# Fitting a nanobody to a RelE/StbE toxin

A lone tryptophan sits on a strand of the target, a RelE/StbE family addiction module toxin from Parabacteroides. Nearby helices complete the binding site with greasy side chains, glutamines and several positive charges.

The target sequence is: MVEIAYRLIWSRPAQKELKAIALYYKKEVSLRVAQSIIEAIQAEARRLIHMPFIGQIEPSLADDPHEYRYLISGHYKIVYHIKKDKIRINNIFDCRQDPDKLKHAIR

The starting nanobody is: QLQLQESGPGLVKPSETLSLTCTVSGGSIDSVNYYQSWIRQPPGKGLEWIGHIYFLILIKYNPSLKNRVTISVDTSKNQFSLKLSSVTAADTAVYYCARADYYTGKIDSRGQGTLVTVSS

Predicted structure:
Amino acid sequence: MVEIAYRLIWSRPAQKELKAIALYYKKEVSLRVAQSIIEAIQAEARRLIHMPFIGQIEPSLADDPHEYRYLISGHYKIVYHIKKDKIRINNIFDCRQDPDKLKHAIR
Amino acid sequence: QLQLQESGPGLVKPSETLSLTCTVSGGSIDSVNYYQSWIRQPPGKGLEWIGHIYFLILIKYNPSLKNRVTISVDTSKNQFSLKLSSVTAADTAVYYCARADYYTGKIDSRGQGTLVTVSS
Repeated sequence: MVEIAYRLIWSRPAQKELKAIALYYKKEVSLRVAQSIIEAIQAEARRLIHMPFIGQIEPSLADDPHEYRYLISGHYKIVYHIKKDKIRINNIFDCRQDPDKLKHAIR
Repeated sequence: QLQLQESGPGLVKPSETLSLTCTVSGGSIDSVNYYQSWIRQPPGKGLEWIGHIYFLILIKYNPSLKNRVTISVDTSKNQFSLKLSSVTAADTAVYYCARADYYTGKIDSRGQGTLVTVSS
């Protein structure tokens, strides 16, 4: 029996956002806290490799042809979608931000 | 074609600092999916992880080496480096730089290695 593994791909905006989070906490708190937060975000993202549909449907993008879903890590929302055998992480946002900012950022 | 190549002195005196550079071609060291690692193999022994850097800024070290090791990057040259201070004969090893998949931890690509001998 052959299992199909999903490939996890980060969009360029998501990569920039993840790095910005890391740099913020490294500067404002500590390297240890920055690592912990990035590792927590990555732990949630890693779950998608085996369970791609565990995220909830993102309501602010319901009219988009892609079925966007999200996971939560602390105050961060990890927005992604699935296409064929690939999982694309589109953005990482602070949960306290205006949903309309997500609509304008996702592309 | 991703390639990693170690460079640096092959002979280091005891108490001095071992310094190596890894030059990466065919791929960027700024990667979400991979981390850049230093590993070594002392003569007749298994591989020992020295440390890695992720996102150019998130560094982890082997606890047994933590106080003597520094990993750094030069993004303009697509290079990352190892410094190991206060070396002894126990630090004689073949040193490898490697790229590892962040999610599985498995080495994706590795340099051919460079022998560093600590001797008077």

Every gain, loss and tie below is a computed estimate rather than a measurement, as is every structure. Numbering runs sequentially along each chain, without an antibody scheme. Each trial alters the template, the best nanobody so far, in its binding loops, CDR1 to CDR3.

1. Do Y102N and Y103F weaken binding? Yes, predicted binding is far weaker. In the template's CDR3, Y102 rests on target Q42, while Y103 lies against target L8, R46 and I49 and hydrogen-bonds to W10 and Q42. The variant cannot be placed reliably, so the lost ring, the lost hydroxyl or both could be responsible.

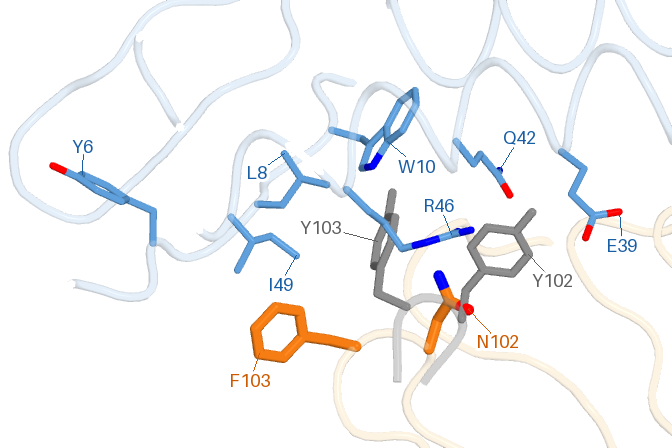
Y103F and Y102N near target W10, Q42 and R46, with old side chains gray, new ones orange and target residues blue. Each close-up shows one of several predicted models, with close polar atoms joined by dashes; a bond that most other predictions lack is treated as absent in the text.

2. Is it true that F55Y with Y102T would impair recognition? True, the model has it severely impaired. F55 in CDR2 sits against target L18 and K19, where an added hydroxyl may be awkward to bury. But the binder also loses its Y102 ring, and no dependable complex emerges to separate the effects.

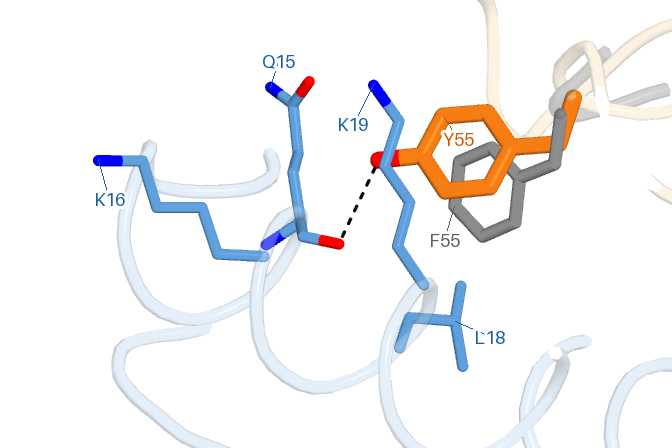
F55Y beside target L18 and K19.

3. Would D30W and V32Y help or hurt? They are predicted to hurt badly. Both larger CDR1 residues find contacts, tryptophan with target K19 and L23, and tyrosine with target W10, Q15 and Q42. However, the salt bridge from D30 to target K19 disappears, suggesting that added surface is a poor substitute for that charge pair.

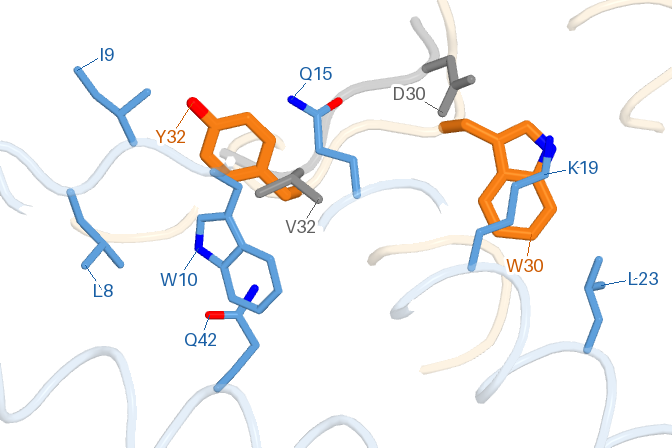
V32Y and D30W with target W10, Q15, K19 and L23.

4. Which binds more strongly, the template or a variant with I59V and Y103E? Neither, as they look about equal in the model, and the template stays. Glutamate gives up the tyrosine's hydrogen bonds and much of its packing but forms a salt bridge with target R46. The V59 backbone also bonds to target Q35, so gains may offset losses.

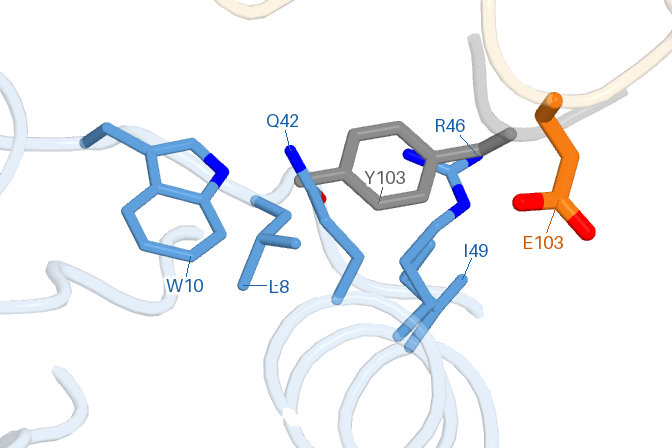
Y103E among target W10, Q42, R46 and I49.

5. What affinity change is expected from S31D with L58Y? An increase, making this the new template. Where serine has no steady partner, D31 hydrogen-bonds to target Q15, and its neighbors V32 and N33 gain bonds to target Q15 and W10, respectively. Y58 keeps leucine's contacts with target Q35 and I38 and bonds to the backbone of Q35 and E39. Either change could supply the benefit.

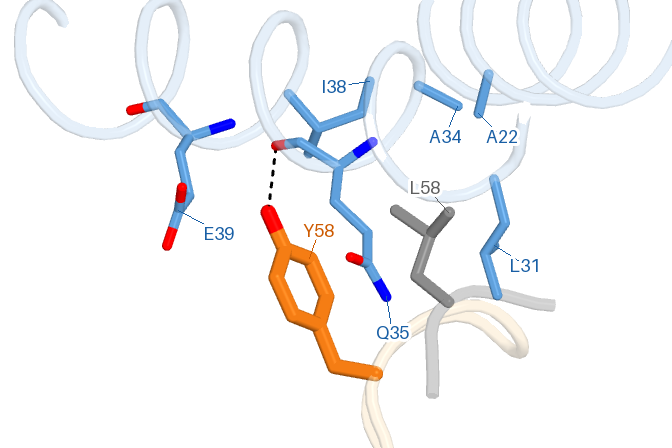
L58Y alongside target Q35, I38 and E39.

6. What's the verdict on D30W with Y102H? Unfavorable, with weaker predicted binding. Tryptophan spreads across target R12, Q15, K16 and K19, a positive patch that probably prefers aspartate. Histidine fails to keep the tyrosine's contact with target Q42, and the binder's D31 and N33 lose their new hydrogen bonds.

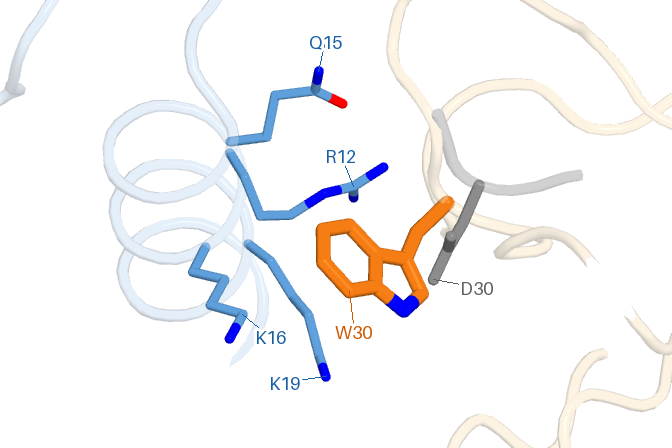
D30W with target R12, Q15, K16 and K19.

7. Do N33W and Y103Q make a weaker binder? Yes, a much weaker one in the model. Tryptophan trades asparagine's bond to the target W10 backbone for contacts reaching to L18 and K19, while Q103 only grazes the target. The whole nanobody shifts, plausibly because CDR1 grows bulkier just as CDR3 loses its hold.

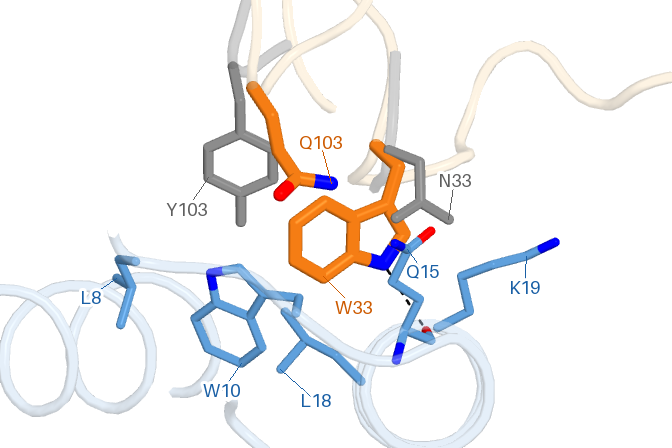
Y103Q and N33W near target W10, Q15, L18 and K19, with the old binder overlaid on the new pose.

8. Is it true that L56M with I57G would impair recognition? No, predicted recognition improves, and both changes join the template. L56 has no steady contact, whereas flexible methionine reaches target A22 and L23. Glycine surrenders isoleucine's contacts with target L31, Q35 and I38, and binder Y58 loses its hydrogen bonds, but a more pliable CDR2 may settle better. In CDR1, Y34 gains a bond to target R7.

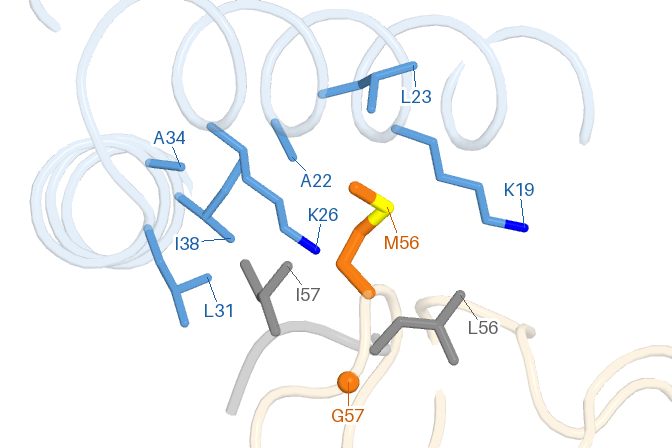
I57G and L56M beside target A22, L23, L31 and I38.

9. Would D31S and N33G help or hurt? They hurt computed binding greatly. Serine drops the hydrogen bond to target Q15, and glycine has no side chain to rest on target I9 and W10 or bond to the W10 backbone. Together, these small polar contacts seem to hold CDR1 in place.

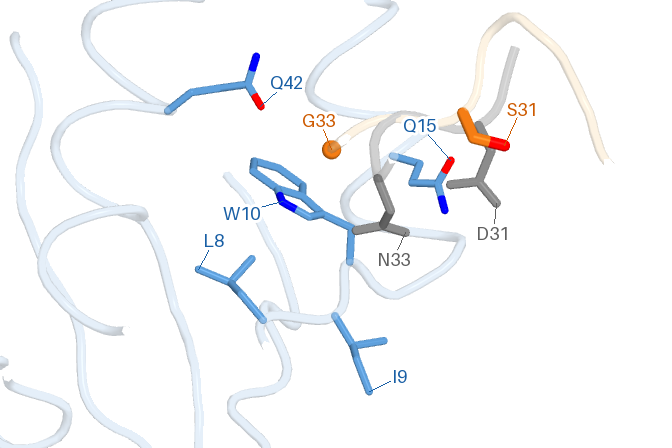
N33G and D31S near target I9, W10 and Q15.

10. How does N33D with Y34N rank against the template? The template is predicted to bind more strongly. Aspartate matches asparagine's shape but lacks its hydrogen-bond donor, which may explain why it lets go of the target W10 backbone. The shorter N34 also loses tyrosine's bond to target R7.

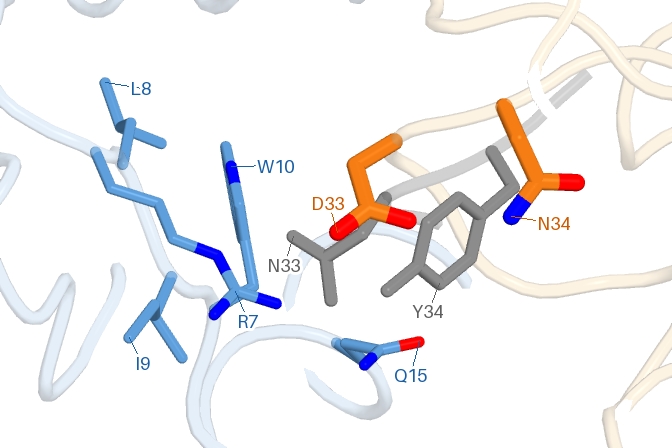
N33D and Y34N along target R7, I9 and W10.

11. What should Y35L and Y58L do to affinity? The prediction is an increase, and this variant becomes the template. Restored leucine at 58 fits against target Q35, I38 and E39, where tyrosine has already lost its hydrogen bonds, and binder M56 gains contacts with target K26 and Q35. Binder position 35 has no steady target contact before or after, so any contribution from it is probably indirect.

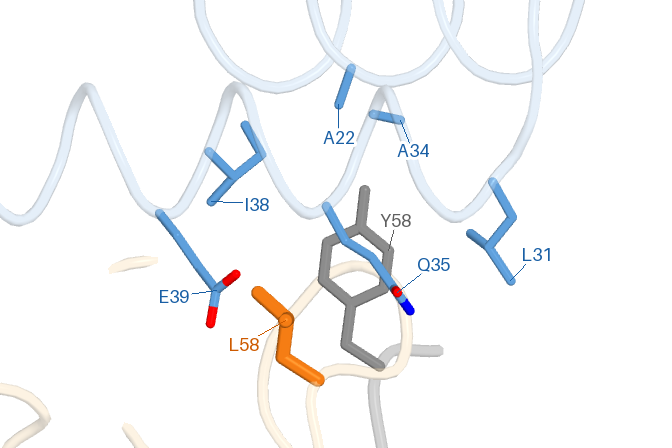
Y58L next to target L31, Q35, I38 and E39.

12. What's the verdict on V32I with Y103E? Strongly unfavorable, with far weaker modelled binding. Isoleucine keeps valine's contacts with target W10 and Q15 but exchanges L18 for Q42. Glutamate again pairs with target R46 at the cost of tyrosine's hydrogen bonds, and CDR2 loosens. Y103E is tolerated in trial 4, so its partner change or the newer template presumably matters.

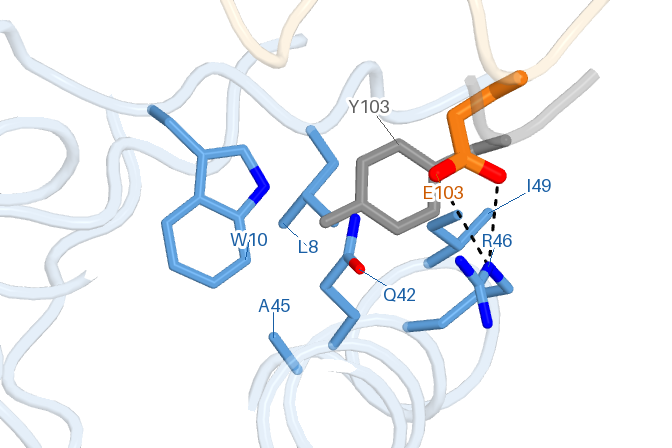
Y103E with target L8, W10, Q42, R46 and I49.

13. Do D31H and Y102P weaken binding? Yes, sharply, according to the prediction. Histidine only brushes target Q15, where aspartate makes a hydrogen bond. Proline loses tyrosine's contact with target Q42, and its constrained backbone may also distort CDR3.

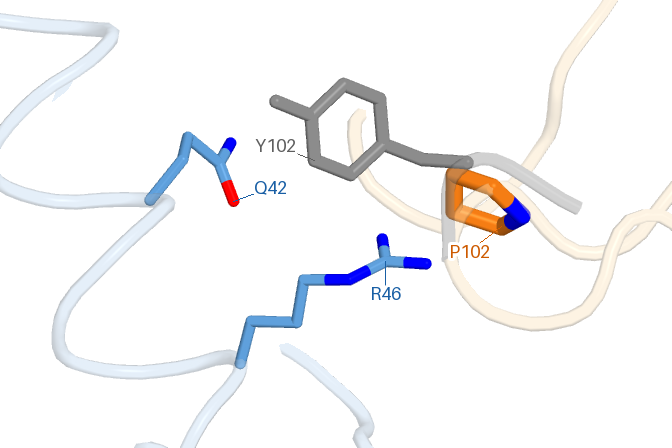
Y102P near target Q42 and R46.

14. Is it true that V32E with N33D would impair recognition? True, predicted recognition suffers heavily, and the variant finds no reliable placement. V32 nestles against target W10, Q15 and L18, a partly greasy spot where burying a charge is probably costly. N33D adds another charge next door and removes the amide donor.

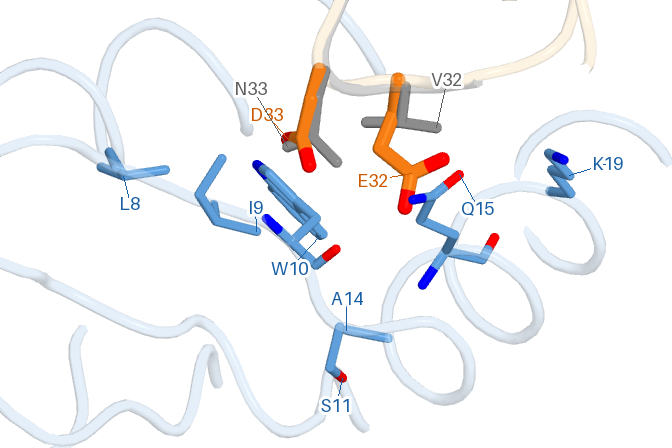
V32E and N33D near target I9, W10 and Q15, with the variant overlaid on the earlier design's pose.

15. Would N33F and L58A help or hurt? They are expected to hurt a great deal. Phenylalanine's ring cannot reproduce asparagine's bond to the target W10 backbone, and alanine is probably too short to cover target Q35, I38 and E39 as leucine does. No trustworthy structure is available to check either explanation.

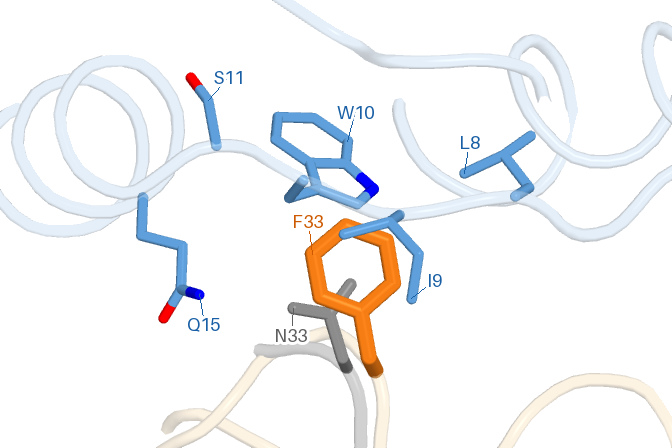
N33F beside target I9 and W10, with the variant overlaid on the earlier design's pose.

16. Which binds more strongly, the template or N33L with Y103S? The template, by a wide predicted margin. Leucine is roughly asparagine's size but has no polar group for the target W10 backbone. Serine seems too small to span target L8, Q42, R46 and I49 as tyrosine does, though the variant's placement is uncertain.

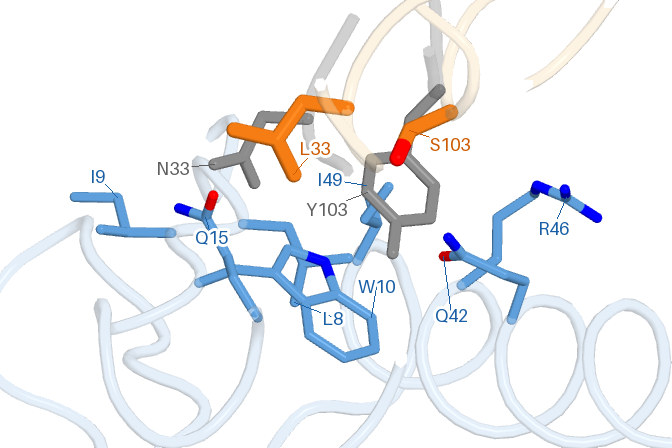
Y103S and N33L among target L8, W10, Q42 and R46.

17. What affinity change is expected from D30L with V32Y? A decrease. Leucine forfeits aspartate's salt bridge and backbone hydrogen bond to target K19. Tyrosine stays on target Q15 but exchanges W10 and L18 for K19, which binder F55 no longer touches. Lost charge and added bulk may both contribute.

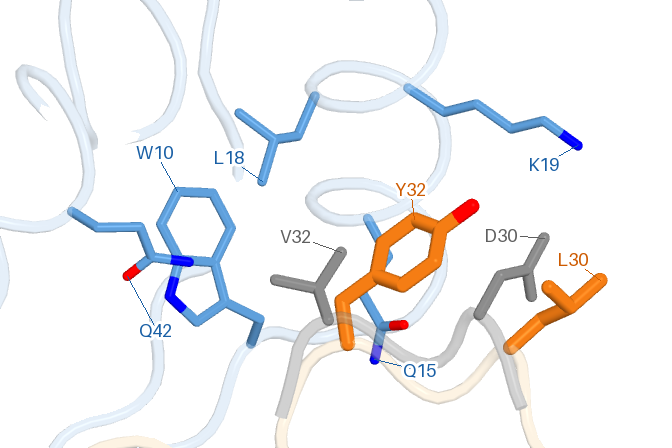
V32Y and D30L with target W10, Q15, L18 and K19.

The best design overall comes from trial 11 and is predicted to bind far better than the start, with a confidently modelled interface. It carries S31D, Y35L, L56M and I57G, with position 58 back at leucine.

Its sequence is: QLQLQESGPGLVKPSETLSLTCTVSGGSIDDVNYLQSWIRQPPGKGLEWIGHIYFMGLIKYNPSLKNRVTISVDTSKNQFSLKLSSVTAADTAVYYCARADYYTGKIDSRGQGTLVTVSS

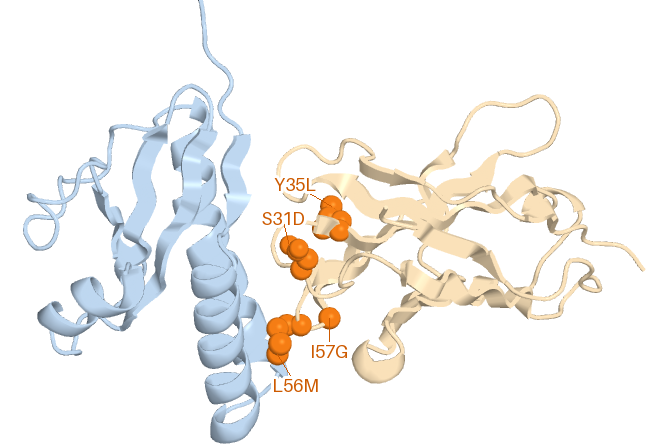
The final complex, with the target pale blue, the binder pale orange and side chains that differ from the start as orange spheres.

What does this target want? In CDR1, the predictions favor compact, well-matched side chains: aspartate at 30 for target K19, aspartate at 31 for target Q15, valine at 32 against target W10 and L18, and asparagine at 33 for the target W10 backbone.

In CDR2, they favor hydrophobic F55, M56 and L58 along the target's helices, with glycine at 57 and Y54 bonding to target Q42. In CDR3, they favor tyrosine at 102 against target Q42, and tyrosine at 103 to combine hydrogen bonding with broad contact across target L8, R46 and I49. Glutamate at 103 holds even in only one setting.

The predictions argue against removing the charge at binder position 30, enlarging or charging 32, replacing the amide at 33, or giving up the tyrosine at 102. Because every trial pairs changes, these preferences are inferred from recurring patterns, with no single change tested alone.